The target is a DNA-binding transcriptional regulator of the ArsR family from Pseudaminobacter salicylatoxidans, possibly just one domain of it.

Target sequence: MLTNFLDMGERPFGEPRPRRHSAQAPNADLTSAAAGFDSLAAWAAKVSDVLKAAAHEGRFLVLRLLADGEKSVSELEEIMTLPQSVVSQHLARLRHDGLVKARREGRIVYYSLANAESAAMISVFCRYGGLQGPTP

The site is helical and largely nonpolar, spanning target residues 26–52 and a second stretch around 121–131. The binder is a 77-residue minibinder with two helices.

Starting sequence: SMSEEARALERRIEEQMEELERAYEAYMRALRRAERRDAEEDPEAVREYRRRRRSARRTYSKVMKSLEEILDILRRQ

Here is the predicted structure of the unmutated complex.
């Protein structure tokens, strides 16, 4: 069960590092503090990007449908009752954001969630974030 | 039940924002300490510390703004 959707990995950021006995405390403190900030900021930016992508109405529905398995553009058009151009636009944005990937089989392109970690996080967000996304 | 789930998610995001704020402040304090210690003996290092403070401030502001927008979405539920 993905009860901690903000926990994208084995452990949260911010684990304390062992203290060093270094004589130059400013450099040791600075290196440790920089690493702590950089790690949390990067993680928060990643979480924010994923949540914003999933909060958009059309992109949310695409992600929810792909959680059930890969689908072609035609299948998505049929299920969503939307023009190909609109579905393709959603897929292009999701692919750019790293949330979906494409696999070609003959003349047909199939889309799926990019990896297991993203799929798990999106499933949790779809459970909570299915309320509404921002209009823009 | 959706309201409860939205509130739980909101709380988790707020906790992350608090941790990020603490990490930001610790980094800024470490940079200020390094600047004071090198003020007269290493002007190039002082310029680097100031650059790092500006960069960290920009990053922190950007990320916090993004997380606040997500909170606004959740709170409208």
């Amino acid at each position: 069960m993905l009860t901690n959707f903000l926990d994208m990995g084995e452990r949260p950021f911010g684990e304390p590092r062992p203290r060093r006995h270094s004589a130059q405390a400013p450099n040791a403190d600075l290196t440790s503090a920089a690493a702590g900030f950089d790690s949390l900021a990067a993680w928060a930016a990643k979480v924010s990007d994923v949540l914003k992508a999933a909060a958009h109405e059309g992109r949310f529905l695409v992600l929810r449908l792909l959680a059930d398995g890969e689908k072609s553009v035609s299948e998505l058009e049929e299920i969503m009752t939307l023009p190909q151009s609109v579905v393709s636009q959603h897929l292009a944005r999701l692919r750019h954001d790293g949330l979906v990937k494409a696999r070609r089989e003959g003349r047909i392109v199939y889309y799926s969630l990019a990896n297991a970690e993203s799929a798990a996080m999106i499933s949790v967000f779809c459970r909570y974030g299915g309320l509404q996304g921002p209009t823009p | 039940s959706m309201s409860e789930e939205a509130r739980a998610l909101e709380r988790r995001i707020e906790e992350q924002m608090e941790e990020l704020e603490r990490a930001y402040e610790a980094y800024m304090r470490a940079l200020r300490r390094a600047e004071r210690r090198d003020a007269e003996e290493d002007p190039e290092a002082v310029r680097e510390y100031r650059r790092r403070r500006r960069s960290a401030r920009r990053t922190y502001s950007k990320v916090m703004k993004s997380l606040e927008e997500i909170l606004d979405i959740l709170r409208r539920q």

All structures and binding changes here come from computational prediction rather than experiment. Each variant is built from and compared with the template, the best design so far. Mutations always refer to the binder.

## Variant 1: A56F

A56F is predicted to be severely damaging. In the template, Ala56 on helix 2 lies against target Phe37, while the variant cannot be docked reliably. A phenyl ring probably does not fit where a methyl group sat.

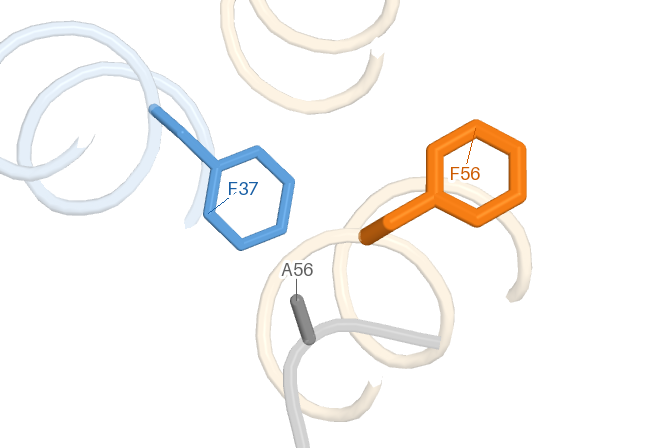
A56F beside target Phe37, overlaid on the template pose, with the old side chain gray, the new one orange and target residues blue. Dashes in these pictures mark polar contacts in a single prediction; the text counts only contacts that most of the models share.

## Variant 2: R37E, S66R

Together, R37E and S66R are predicted to destabilize the complex sharply. Arg37 had rested against target Pro26, and Ser66 had hydrogen-bonded to target Lys52. The variant's placement is uncertain. Arg66 might repel that lysine, but neither mutation is isolated.

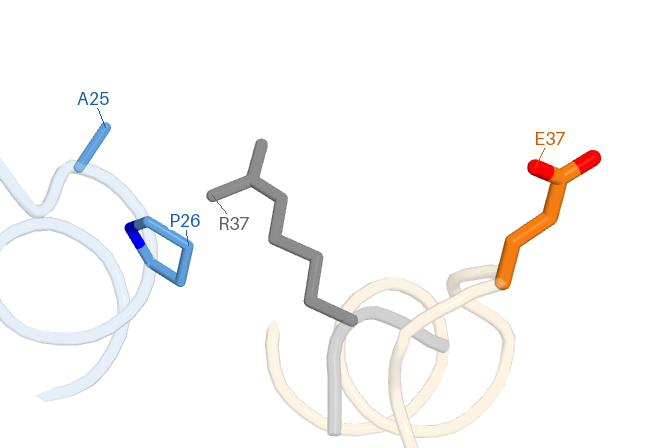
R37E near target Ala25 and Pro26, overlaid on the template pose.

## Variant 3: L9K, A34I, Y49F

The combination of L9K, A34I and Y49F is predicted to be highly deleterious. Leu9 had contacted target Phe125 and Tyr128, while Tyr49 met target Leu30 and Ala34 grazed it. No dependable binding arrangement emerges. Placing charged lysine against aromatic rings in place of leucine is one plausible cause.

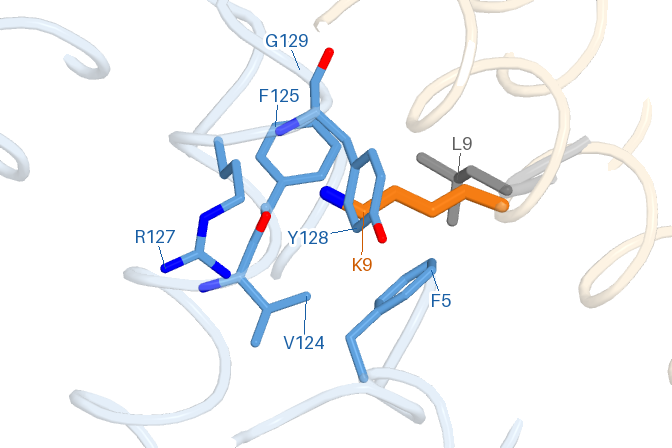
L9K near target Val124, Phe125 and Tyr128, overlaid on the template pose.

## Variant 4: V63S

V63S is predicted to boost binding. Val63 sat against target Ala44, whereas the smaller serine only brushes target Ala41 and Ala44, and the binder shifts. Binder Leu67 gains target Trp43, Met2 gains target Arg127, and Leu9 trades target Phe125 and Tyr128 for Val124. Binder Leu20 loses target Ala41. Removing bulk may let the helices settle more favorably. This variant becomes the template.

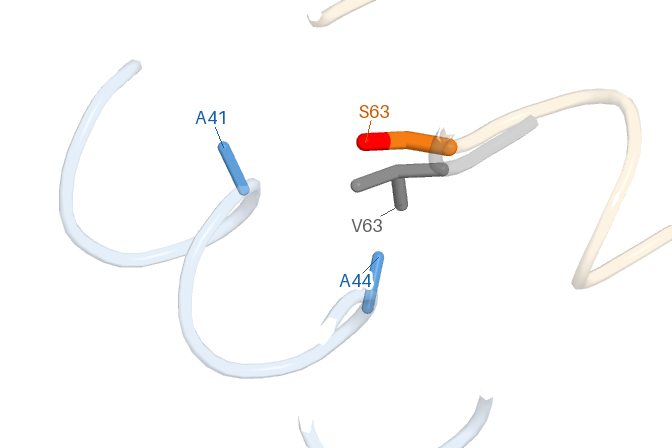
V63S facing target Ala41 and Ala44, with the old binder overlaid on the new pose.

## Variant 5: E19Q, A23V, R52K

E19Q, A23V and R52K are predicted to be neutral as a set. Gln19 keeps glutamate's contact with target Leu40, and Val23 adds target Gly36 and Leu40 to Phe37. Lys52 drops arginine's faint contact with target Leu30. The extra nonpolar contact brings no net gain, and the template stays.

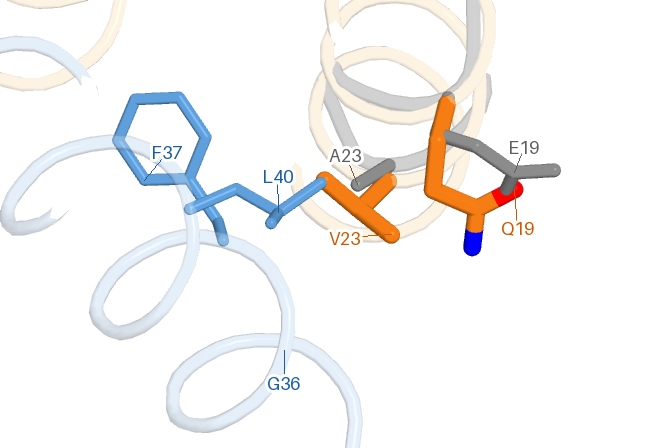
A23V and E19Q beside target Gly36, Phe37 and Leu40.

## Variant 6: R37Q

R37Q is predicted to be tolerated. Arginine hydrogen-bonded to target Asn27 and the backbone of Pro26, while glutamine simply leans on the proline. Those bonds seem to contribute little, perhaps because water competes for them at the site's edge. The mutation is not kept.

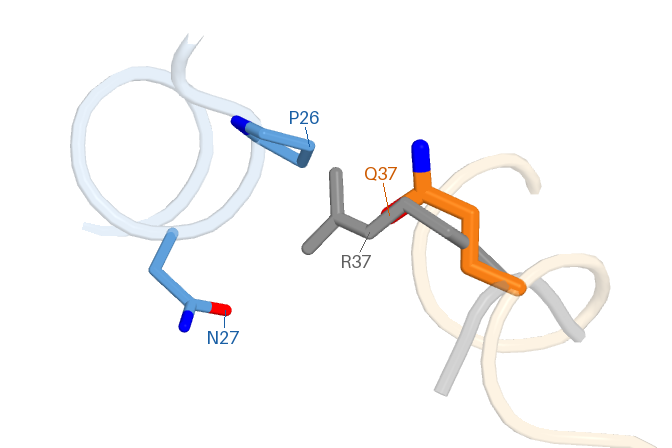
R37Q next to target Pro26 and Asn27.

## Variant 7: S66D, I73F

Pairing S66D with I73F is predicted to be advantageous. Ser66 only skimmed target Ser48 and Leu51, but aspartate sits firmly against Ser48. Position 73 moves from target Phe125 to Tyr128 and Leu131, a surface suited to an aromatic ring. Binder Leu9 regains target Phe125, although Leu67 loses target Val47 and binder Lys62 nears the like-charged target Lys52. Either mutation could supply the gain, and both enter the template.

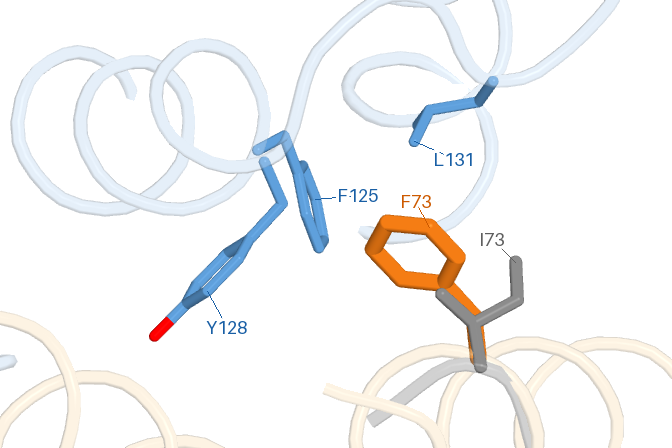
I73F among target Phe125, Tyr128 and Leu131, with the old binder overlaid on the new pose.

## Variant 8: R12E, Q16K, I70A

R12E, Q16K and I70A are jointly predicted to stabilize the complex. Arg12 had grazed target Leu6, whereas Glu12 lies against target Trp43, which Lys16 contacts as glutamine did. Ile70 reached target Val47, Leu51 and Phe125, but alanine retains only Phe125. Binder Leu67 recovers target Val47, and Phe73 and Leu74 gain target Phe125. Alanine may make room for these neighbors, though its share of the benefit is unknown. All three mutations carry forward.

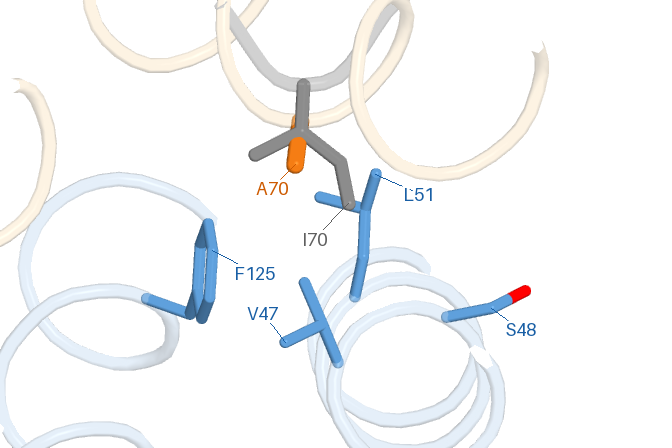
I70A facing target Val47, Ser48, Leu51 and Phe125.

## Variant 9: Q77N

Q77N is predicted to leave binding essentially unchanged. The binder's terminal residue touches target Tyr128 with either amide, so side-chain length appears to matter little. The template is retained.

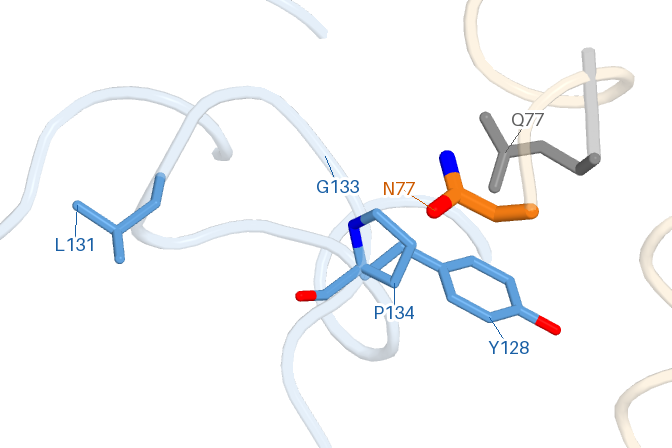
Q77N near target Tyr128 and Leu131.

## Variant 10: L31Y, A70I, Q77T

Combining L31Y, A70I and Q77T is predicted to diminish binding greatly. Tyr31 and Thr77 keep their predecessors' partners, target Leu30 and Tyr128, while Ile70 again reaches target Val47 and Leu51. Binder Ala34 gains target Leu30, but Tyr27 loses target Leu30 and Ala33, and Glu12 loses target Trp43. Added bulk at 31, 70 or both may unseat helix 1. The set is discarded.

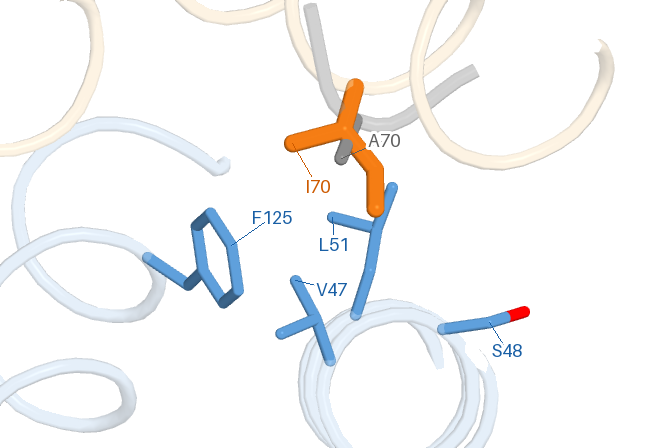
A70I against target Val47, Leu51 and Phe125.

## Variant 11: L20F, Y24T, E69S

L20F, Y24T and E69S together are predicted to be deleterious. Phe20 adds target Ala41 and Ala44 to leucine's partners, Phe37 and Leu40. Thr24 still meets target Phe37, and position 69 still only grazes target Leu51. Binder Asp66 gains a hydrogen bond to target Ser48, yet Ala23 and Tyr60 lose target Phe37, and Glu12 loses target Trp43. Disturbed packing around Phe37 may outweigh the gains, and the template stands.

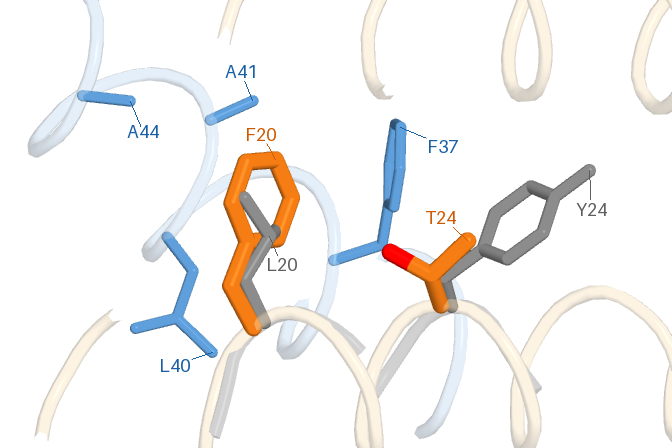
L20F and Y24T around target Phe37, Leu40, Ala41 and Ala44.

## Variant 12: A70V

A70V is predicted to destabilize the complex. Valine adds target Val47 and Leu51 to alanine's contact with Phe125, so the contacts alone do not explain the loss. This lone mutation does show that the template favors alanine over valine, perhaps because a branched side chain crowds the interface. Ala70 stays.

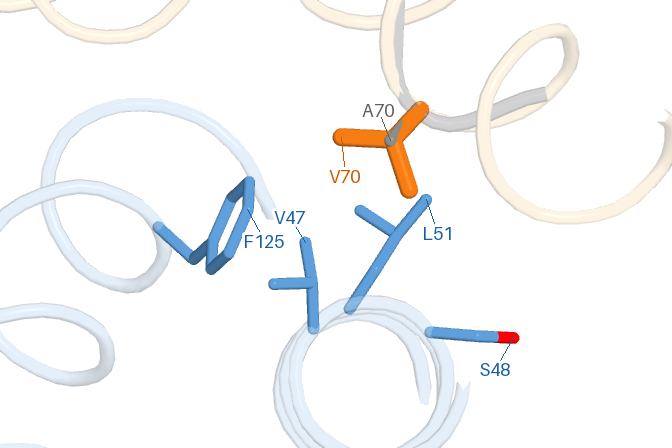
A70V near target Val47, Leu51 and Phe125, with the old binder overlaid on the new pose.

## Variant 13: R33K, Q77Y

R33K with Q77Y is predicted to be neutral. Lysine, like arginine, makes only marginal contact with target Asp29, and tyrosine takes over glutamine's contact with target Tyr128. An aromatic ring at the terminus offers no evident advantage, and neither mutation is adopted.

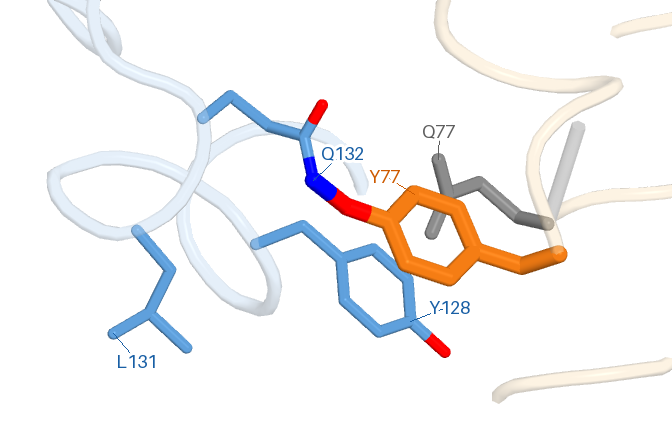
Q77Y beside target Tyr128, Leu131 and Gln132.

## Variant 14: M2W

M2W is predicted to be tolerated, without benefit. Tryptophan keeps methionine's contacts with target Arg127 and Tyr128 but gives up Val124. This end of the binder probably has room for the larger ring. Met2 remains.

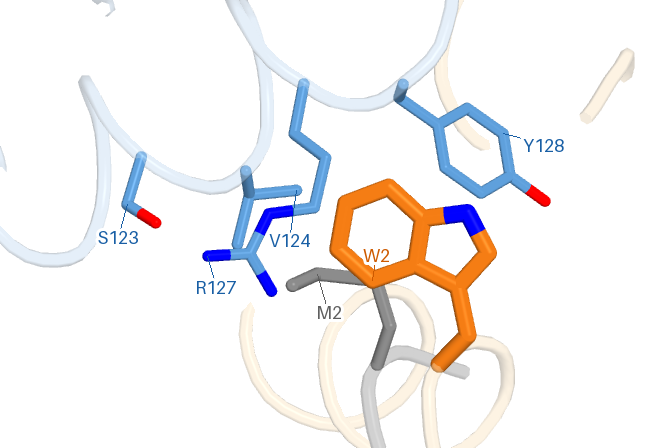
M2W near target Val124, Arg127 and Tyr128.

## Variant 15: E4P, R11E, R37E

E4P, R11E and R37E are predicted to have little combined effect. Positions 4 and 11 make no lasting target contact before or after, and Glu37 touches target Pro26 as arginine did. Target Arg127 exchanges binder Met2 for a hydrogen bond with Ser3 and a salt bridge with Glu5. The template is unchanged. Tolerance of Glu37 here casts suspicion on S66R in variant 2, although the backgrounds differ.

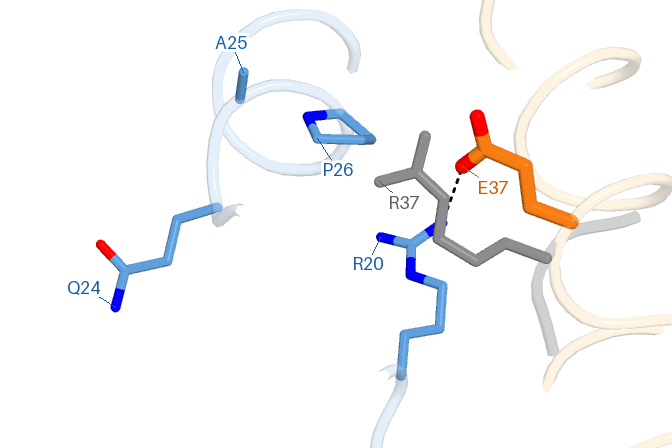
R37E near target Arg20, Gln24, Ala25 and Pro26.

## Variant 16: E12N, A70M

E12N plus A70M is predicted to be damaging. Asn12 only brushes target Trp43 and Glu117, where glutamate lay against the tryptophan. Met70 extends to target Val47 and Leu51, while binder Leu9 and Leu74 lose target Phe125 and Phe73 loses target Leu51. This fits the idea that bulk at 70 displaces its neighbors, though E12N may contribute. Both are dropped.

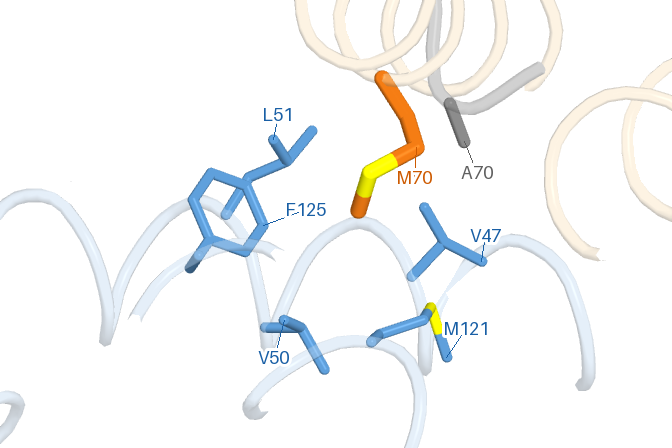
A70M among target Val47, Leu51, Met121 and Phe125.

## Variant 17: F73W, Q77N

F73W and Q77N are predicted to be neutral together. Trp73 keeps phenylalanine's contacts with target Leu51 and Phe125 and swaps Tyr128 and Gly129 for Leu131. Asn77 stays against target Tyr128. Either ring seems able to cover this patch, and the template is kept.

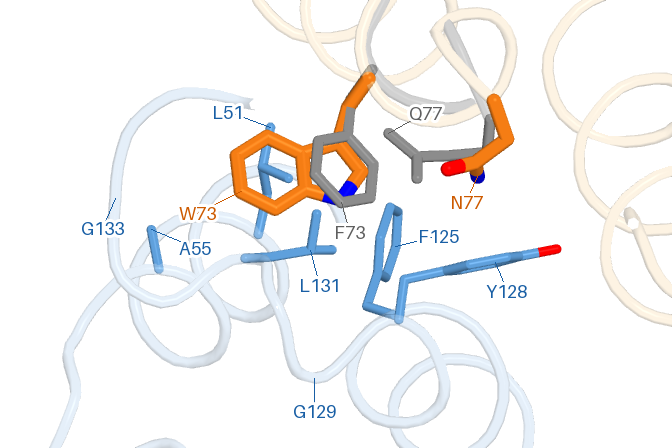
F73W and Q77N near target Leu51, Phe125, Tyr128 and Leu131.

## The resulting design

The best design is variant 8, carrying R12E, Q16K, V63S, S66D, I70A and I73F. It is predicted to bind far better than the starting design, with a confidently modelled interface.

Final sequence: SMSEEARALEREIEEKMEELERAYEAYMRALRRAERRDAEEDPEAVREYRRRRRSARRTYSKSMKDLEEALDFLRRQ

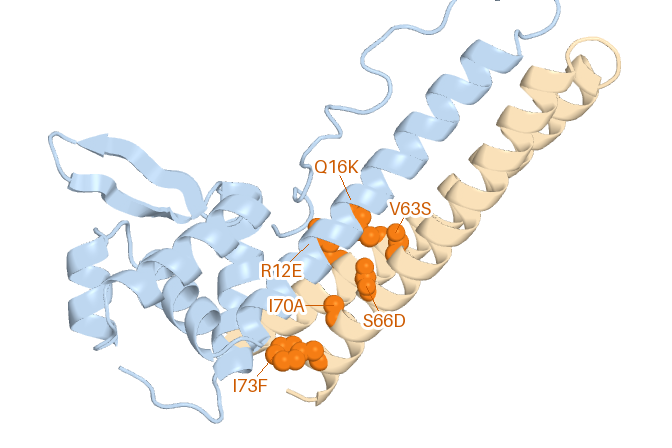
The whole final complex, with the target pale blue, the binder pale orange and side chains that differ from the start as orange spheres.

## What this target wants

The predictions favor nonpolar coverage of three patches. Binder Leu20, Ala23, Tyr24, Tyr27, Ala56, Thr59 and Tyr60 surround target Phe37, with Tyr27 and Leu31 also meeting target Leu30. Target Trp43 takes binder Ile13 and Leu67, along with the long polar side chains of Glu12 and Lys16. The patch around target Phe125 and Tyr128 suits leucine at binder positions 9 and 74 and an aromatic ring at 73.

Helix 2 fares best with small residues facing the target: alanine at 56, serine at 63 and alanine at 70. Extra bulk there is the main thing to avoid, even when it adds contacts. Positive charge at 9 or 66 and the combined reshaping of 20 and 24 are also suspect, though tested only alongside other mutations. Peripheral positions 2, 33, 37 and 77 accept substitutions with little predicted gain.